The target is calmodulin from Sordariomycetes, possibly one domain of it, and the binder is a 70-residue miniprotein.

Target sequence: MMGSRVSGKELVHQQPSRDEFHRLSEDQRNQITEAFTVFDADKDGRIDYHEFRFSLRALGFDLPKQETFSYLTKYAIPPTAWPREKECAPIWREFTLPVFQGIAGKLMAERDPDTECRRAYHLFDTEGKGVITVEDLRRVMKEIGQSMEESELAAMIREFDADGKGGINEEEFVKVMMAKRQL

Starting binder, the first reference: MIKALIKAFKELDESGDDDETKFAILKEFLEDMREKAKEYGSWAYIFYGIYMILLMMEEIKEDEEEEEEE

The predicted pose of the binder on its target:
Amino acid sequence: MMGSRVSGKELVHQQPSRDEFHRLSEDQRNQITEAFTVFDADKDGRIDYHEFRFSLRALGFDLPKQETFSYLTKYAIPPTAWPREKECAPIWREFTLPVFQGIAGKLMAERDPDTECRRAYHLFDTEGKGVITVEDLRRVMKEIGQSMEESELAAMIREFDADGKGGINEEEFVKVMMAKRQL
Amino acid sequence: MIKALIKAFKELDESGDDDETKFAILKEFLEDMREKAKEYGSWAYIFYGIYMILLMMEEIKEDEEEEEEE
Repeated sequence: MMGSRVSGKELVHQQPSRDEFHRLSEDQRNQITEAFTVFDADKDGRIDYHEFRFSLRALGFDLPKQETFSYLTKYAIPPTAWPREKECAPIWREFTLPVFQGIAGKLMAERDPDTECRRAYHLFDTEGKGVITVEDLRRVMKEIGQSMEESELAAMIREFDADGKGGINEEEFVKVMMAKRQL
Repeated sequence: MIKALIKAFKELDESGDDDETKFAILKEFLEDMREKAKEYGSWAYIFYGIYMILLMMEEIKEDEEEEEEE
């Protein structure tokens, strides 16, 4: 009875490669697995499309809906309780942990932290002036419903503003953010 | 840092449509980043915290628009 049996899936859904996931650092792999686990509310090893999008955003990936829907159609599988004889429309399908690891692992391996910092910069400098100013910080604080003292806002600018010009250009922003490993 | 972010996103997901609860979650997250900024002596943590809040708020708006279009 020591002979192997082929374990049971007669229909194999497409699986993304997990090569990139396995080449990530241990900390990065744990982050991906933790995000999945937190959003797996039923603890059944599956997350739905909504949870999938939130999990990716929690890892810092803000993907267009077209892209996340393509992952849904390509890699997601019907829920465990779905009747076998009924077609499962993509929107109702779910992602397994290995599939999530493959998708998020590739996204994380392909992520350029420099590009993410530049994206963040443009959320502060929405007008494209070429500098983030105290006025931009004031606007953003108001948008998020929070407040900071003007002295704090000025201090934020001063840390990044190497030239003392009263604002932060994109290269200064990226340089300091990358040095502090925020992204 | 990423653990705090995952926690915030999960709490937002669980908050439903309660805007006051969402604001409280975002405020707590920013306060955590403020503590990090003081601990490590760098306002980079605040910039990162604000950036992540902006992304969270954009996701909430997109979800609300989708529900209204049905």

The structures and outcomes below are all computed, not measured: each substitution's effect is inferred from how a structure prediction model rates the interface.

## Candidate 1: D63Q and E67R

Both substitutions fall near the end of the binder's third helix. D63 comes near the target's H50 and F54 without making much of either, and E67 has no steady partner on the target.

The pair is predicted to boost binding, so this candidate becomes the reference. Q63 now hydrogen-bonds to the backbone of the target's H50 and lies against H50, R53 and F54. R67 still touches nothing steadily. Glutamine's longer, uncharged side chain probably suits this mixed polar and aromatic patch better than aspartate does, though the two changes were not tested apart.

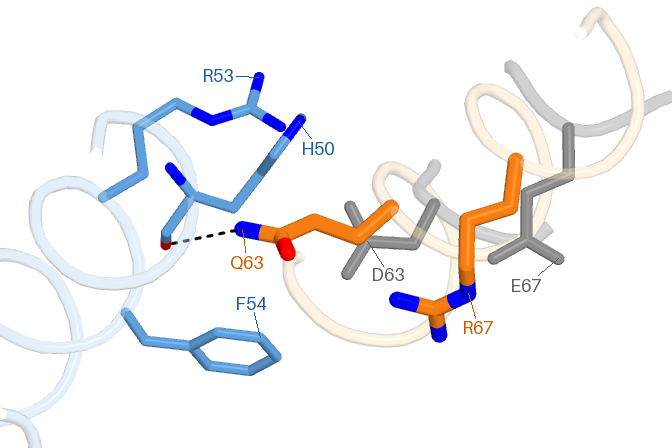
Close-up of D63Q and E67R (old side chains gray, new ones orange) with the target's H50, R53 and F54 in blue. Dashes in these pictures mark polar contacts in a single prediction; the discussion ignores those that don't recur across predictions.

## Candidate 2: F23Q and F47M

F23, on the second helix, rests on the target's I144 and G145, and its backbone hydrogen-bonds to Q146. F47, on the third helix, is buried among the target's F124, L137, M156, F160, I168, F173 and M177.

Predicted affinity barely moves, and the reference stays. Q23 keeps the backbone hydrogen bond and adds one from its side chain to Q146, while giving up the contacts with I144 and G145. M47 holds every neighbor of F47 except I168. Methionine is also large and nonpolar, which may be why the pocket accepts it.

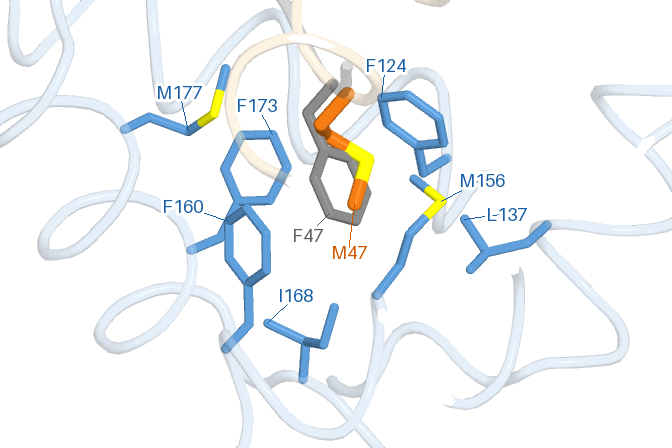
Close-up of F47M with the target's F124, L137, M156, F160, I168, F173 and M177.

## Candidate 3: I2T and I53Y

I2, at the start of the first helix, lies against the target's Q31. I53, on the third helix, lies against I144.

This pair is predicted to diminish binding, so the reference is unchanged. T2 still meets Q31, and Y53 keeps I144 while adding a hydrogen bond to its backbone. The direct contacts therefore don't explain the drop. The neighboring F23 does lose its contacts with I144, G145 and Q146, and tyrosine's extra bulk may be what disturbs it, but the two substitutions can't be separated.

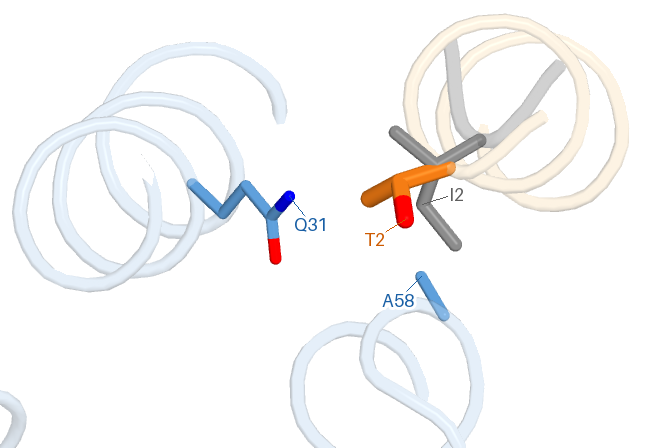
Close-up of I2T with the target's Q31 and A58.

## Candidate 4: Y45F and E66L

Y45, early in the third helix, only brushes the target's K180 and L183. E66, near that helix's far end, forms salt bridges with R53 and K65.

The model expects binding about equal to the reference, which is kept. F45 settles against L183. L66 loses both salt bridges and is left merely close to H50. Leucine can't pair with basic residues, yet the loss goes unpunished here, perhaps because E66 sits at the interface's edge.

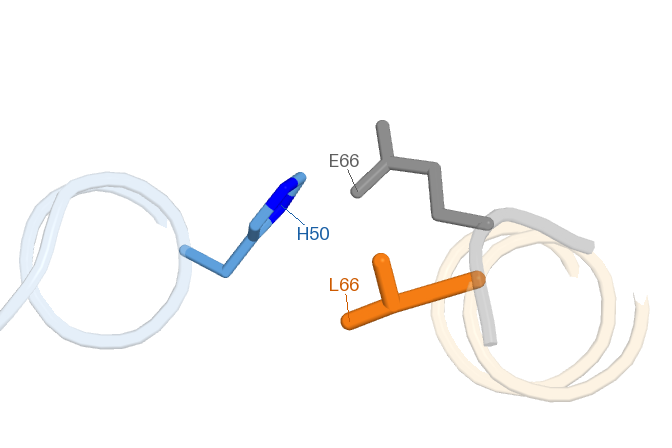
Close-up of E66L, with the old binder laid onto the new pose, near the target's H50.

## Candidate 5: S42N and Q63V

S42, in the loop before the third helix, hydrogen-bonds to the target's E159 and touches K180. Q63 is the residue introduced in candidate 1, bonded to the backbone of H50 and resting on H50, R53 and F54.

Predicted affinity falls sharply, and the reference stands. N42 keeps K180 but loses the hydrogen bond to E159. V63 keeps H50 and F54 but loses its hydrogen bond and its contact with R53. Both positions give up a polar interaction, a plausible reason for the fall, though the pair doesn't show which loss matters more.

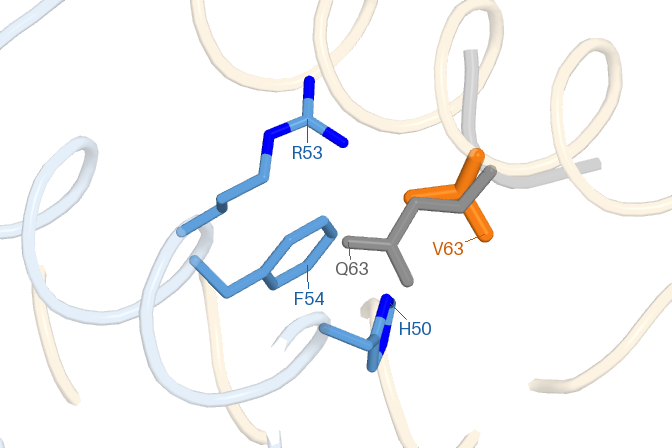
Close-up of Q63V with the target's H50, R53 and F54.

## Candidate 6: D13M and W43T

D13, on the first helix, lies against the target's F54. W43, at the start of the third helix, covers E152, A155, M156 and E159, and its backbone hydrogen-bonds to E159.

Binding is predicted to improve, and both substitutions carry forward into a new reference. M13 reaches F39, E51 and F54. T43 touches only M156 but keeps the backbone bond to E159 and adds a side-chain one. A nonpolar methionine likely suits the two phenylalanines better than a charged aspartate. Whether the much smaller threonine helps or is simply tolerated can't be told from the pair.

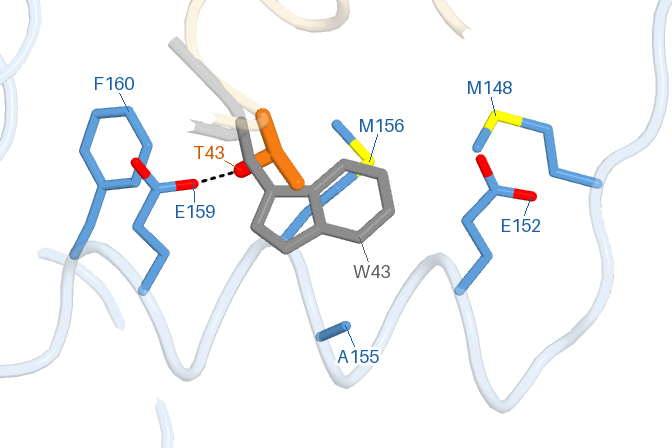
Close-up of W43T with the target's M148, E152, A155, M156, E159 and F160.

## Candidate 7: I2R, Y45F, L54Y and E58D

I2 still lies on the target's Q31, and Y45 on L183. L54, on the inner face of the third helix, packs among L123, V140 and I144. E58, one turn further on, rests on R57.

The four together leave predicted affinity about where it was, so none is adopted. R2 touches Q31 and L59 and bonds to the backbone of A58 and L59, but comes close to R111, another positive charge. F45 keeps L183. Y54 holds its three neighbors and adds a hydrogen bond to E143. D58 loses R57 and sits near D62, a like charge. New polar contacts and unfavorable charge pairings may simply cancel out.

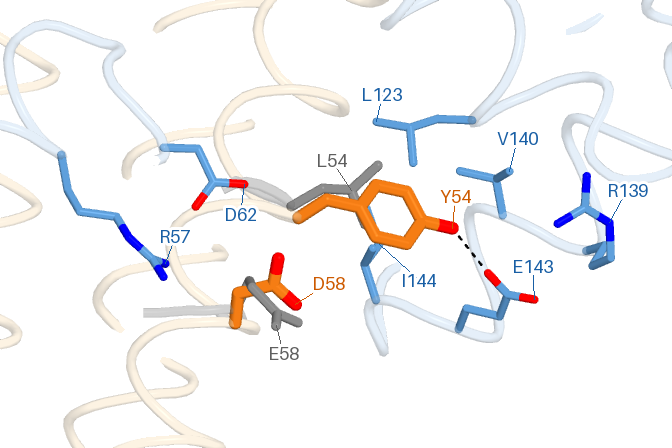
Close-up of L54Y and E58D with the target's R57, D62, L123, R139, V140, E143 and I144.

## Candidate 8: I46T, L55K, M57R and E59F

All four lie on the third helix. I46 packs on the target's M148 and M156. L55 touches G60 and D62, with a backbone hydrogen bond to R57. M57 lies on I144. E59 forms salt bridges with R53 and R57 and also packs on them and on F54.

The set is predicted to strengthen binding and becomes the reference. T46 keeps both methionines. K55 forms a salt bridge with D62, and R57 forms one with E143, bonds to that residue's backbone and stays on I144. F59 gives up its salt bridges but still packs on R53, F54 and R57. The likeliest gain is from placing positive side chains beside acidic target residues, although the individual contributions remain unknown.

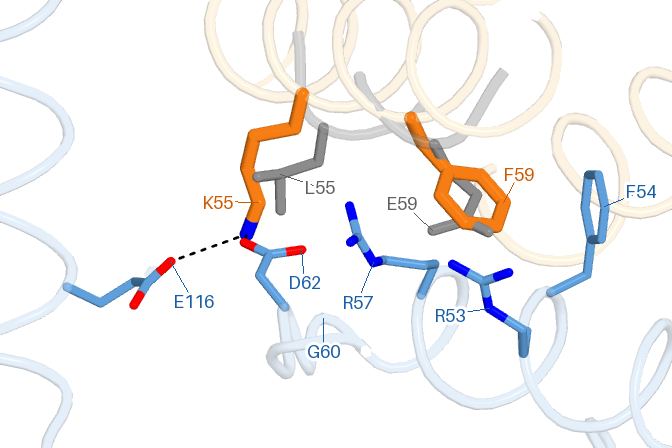
Close-up of E59F and L55K with the target's R53, F54, R57, G60, D62 and E116.

## Candidate 9: F47W and Q63L

F47 is still buried among the target's F124, L137, M156, F160, I168, F173 and M177. Q63 now hydrogen-bonds to R53.

No real change in binding is predicted, and the reference remains. W47 fills the same pocket, extends to I132, I157 and V176, and bonds to the backbone of M156. L63 swaps its hydrogen bond for contact with F54. Elsewhere, Y51 loses its hydrogen bond to E116 and S42 its contact with K180. The larger aromatic ring finds more neighbors, but those losses may offset them.

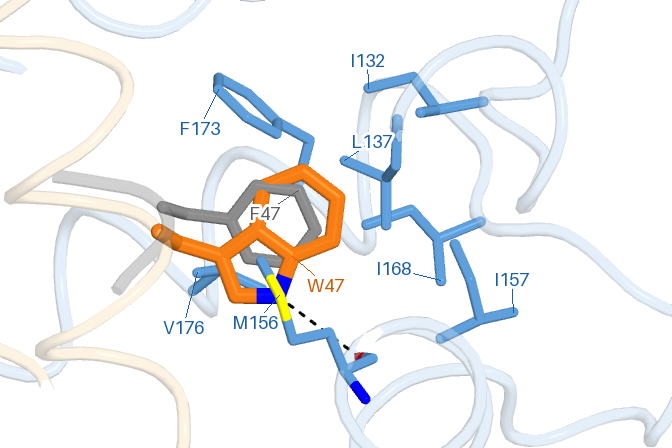
Close-up of F47W with the target's I132, L137, M156, I157, I168, F173 and V176.

## Candidate 10: K3R and R34Q

K3, on the first helix, lies against the target's E34. R34, on the second, forms a salt bridge with E152 and touches M148.

The computed outcome is level with the reference, which is retained. R3 adds a salt bridge to its contact with E34. Q34 replaces its salt bridge with a hydrogen bond to E152 and loses M148. One position gains a charge pairing as the other gives one up, which fits the flat result.

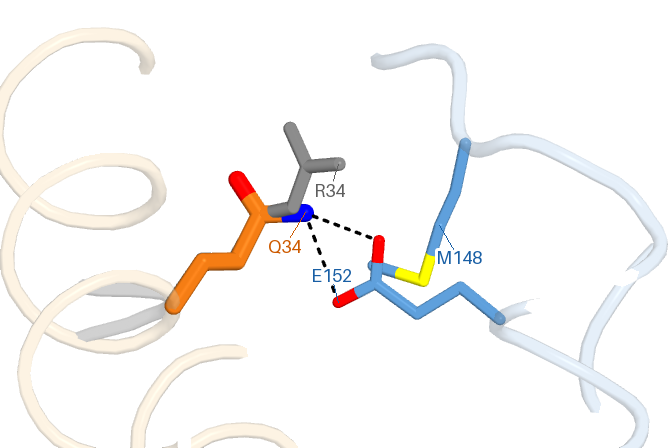
Close-up of R34Q with the target's M148 and E152.

## Candidate 11: L12A and E66W

L12, on the first helix, is only marginally in touch with the target's F54. E66 forms a salt bridge with R53 and lies along K65.

Together these substitutions are predicted to weaken binding greatly, and the reference holds. A12 has no steady contact, and W66 rests on R53 without a salt bridge. Nearby, M13 loses F39 and H50, and F9 loses R57. Because E66L cost little earlier, missing charge alone is a poor explanation. Tryptophan's bulk, or the trimmed residue 12, may upset the surrounding packing.

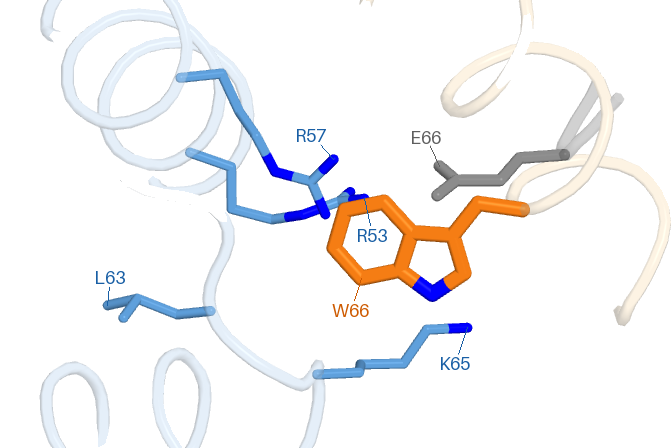
Close-up of E66W, with the old binder laid onto the new pose, near the target's R53, R57, L63 and K65.

## Candidate 12: I2E, R34K, Y45D and L54V

I2 touches the target's Q31 and L59. R34 pairs with E152 and lies on M148, Y45 rests on Q182, and L54 packs on L123, V140 and I144.

Predicted affinity is essentially unchanged, so the reference carries on. E2 and D45 both form salt bridges with R181. K34 reproduces the contacts of R34, as expected from another positive side chain. V54 keeps only L123. The new charge pairs may compensate for the packing that the smaller valine gives up.

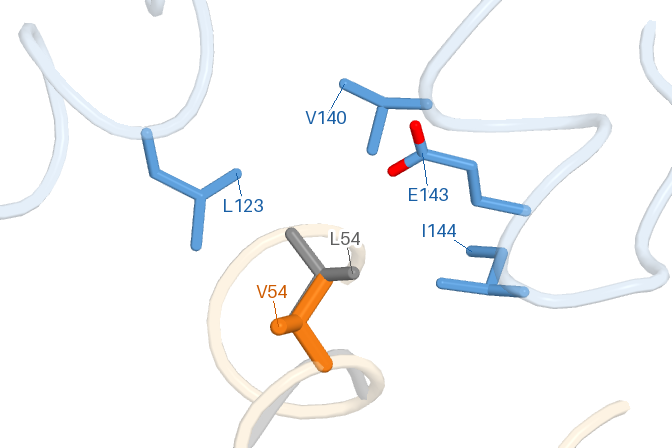
Close-up of L54V with the target's L123, V140, E143 and I144.

## Candidate 13: F9H, F23Y, I53V and Q63E

F9, on the first helix, packs on the target's R57 and A58. F23 lies on G145, I53 on I144, and Q63 hydrogen-bonds to R53.

The group is modelled as neither better nor worse than the reference, which stays in place. H9 and V53 keep their predecessors' contacts. Y23 adds Q146 and a hydrogen bond to the backbone of G145. E63 forms a salt bridge with R53, as its negative charge would suggest. These are mostly like-for-like exchanges, which may be why so little shifts.

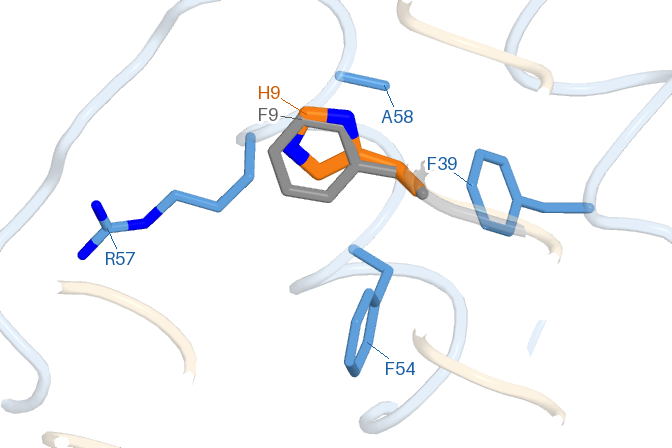
Close-up of F9H with the target's F39, F54, R57 and A58.

## Candidate 14: K55R and E62D

K55 forms a salt bridge with the target's D62, and E62, further along the third helix, forms one with R57.

Binding is again predicted to match the reference, and neither substitution is kept. R55 preserves the salt bridge, touches G60 and bonds to the backbone of R57. D62 comes only marginally within reach of R57. Aspartate is shorter than glutamate, which probably costs the binder that pairing while arginine's additions make up for it.

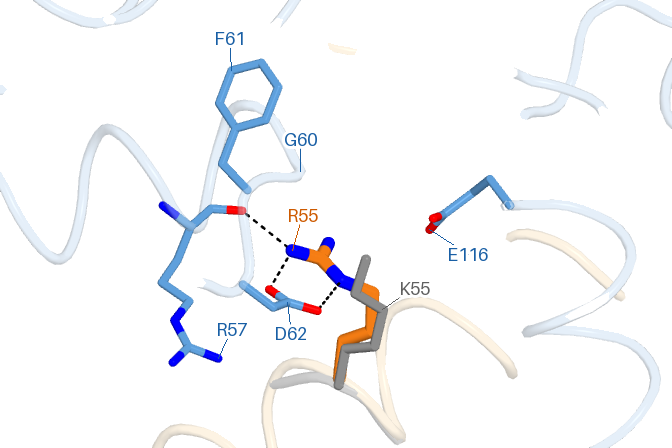
Close-up of K55R with the target's R57, G60, F61, D62 and E116.

## Candidate 15: S42E and E66F

S42 hydrogen-bonds to the target's E159 and touches K180. E66 pairs with R53 and lies on K65.

Predicted affinity drops, and the reference is left as it was. E42 forms a salt bridge with K180 but loses the bond to E159. F66 keeps contact with R53 and K65 without the salt bridge. A negative side chain is a poor match for the acidic E159, a likely part of the problem, though F66 may contribute too.

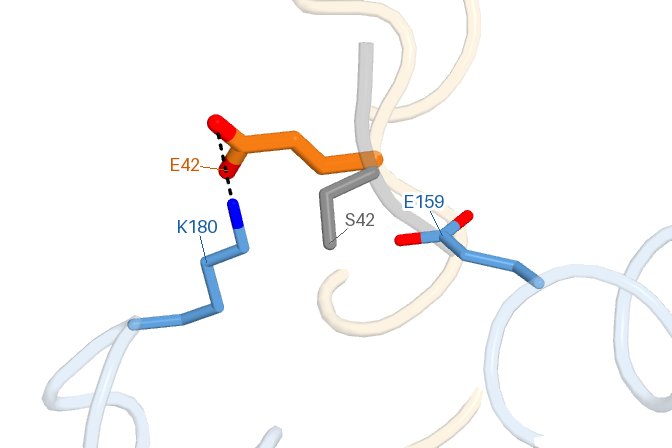
Close-up of S42E with the target's E159 and K180.

## Candidate 16: F47W and Y48M

F47 fills its usual pocket, and its neighbor Y48 lies on the target's Q182 and L183.

The prediction is a tie with the reference, so the substitutions are set aside. W47 keeps all of F47's partners, adds I132 and I157, and bonds to the backbone of M156. M48 leaves Q182 and L183 for M177. The pocket seems able to house either aromatic ring, with no clear benefit from the larger one.

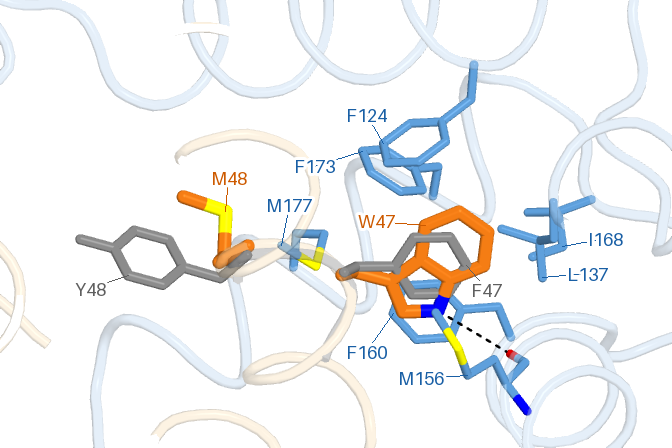
Close-up of F47W and Y48M with the target's F124, L137, M156, F160, I168, F173 and M177.

## The best design

The best design is the reference set by candidate 8, carrying D13M, W43T, I46T, L55K, M57R, E59F, D63Q and E67R. Its predicted affinity is far above that of the starting binder.

Final binder sequence: MIKALIKAFKELMESGDDDETKFAILKEFLEDMREKAKEYGSTAYTFYGIYMILKMREFIKEQEEEREEE

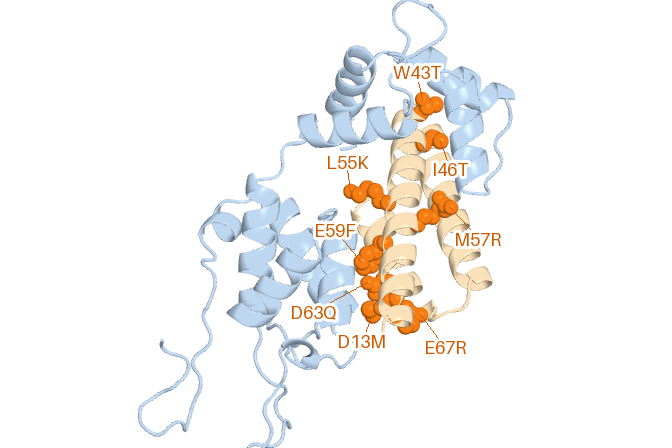
The whole final complex, with the target in pale blue, the binder in pale orange, and the side chains that differ from the start as orange spheres.

## What this target wants from a binder

The predictions favor a third helix with a greasy inner face. Position 47 is its anchor, in a pocket lined by the target's F124, L137, M156, F160, I168, F173 and M177. It needs a large nonpolar side chain: phenylalanine, tryptophan and methionine all come out about level. I50, Y51 and L54 extend this contact, and position 54 tolerates some change of size. At position 53, isoleucine or valine looks safer than tyrosine, which appeared only in a weaker pair.

Around that core, charge should complement the target. Positive side chains at 55 and 57 suit D62 and E143, and one at 34 suits E152, though glutamine there was tolerated too. Near the basic R53, R57 and K65, acidic residues at 62 and 66 make sensible partners. No single salt bridge proved essential, however.

On the first helix, a nonpolar residue at 13 suits F39 and F54, with the caution that D13M was tested only alongside W43T. Position 63 accepts glutamine, glutamate or leucine; valine appeared only in a much weaker pair.

Two things are best avoided. Serine at 42, with its hydrogen bond to E159, is worth keeping, since both replacements lost that bond and both candidates fell. Large aromatics at 66 also look risky, since tryptophan and phenylalanine each appeared in a weaker candidate while leucine did not. Every one of those candidates carried a second substitution, so these remain cautions, not rules.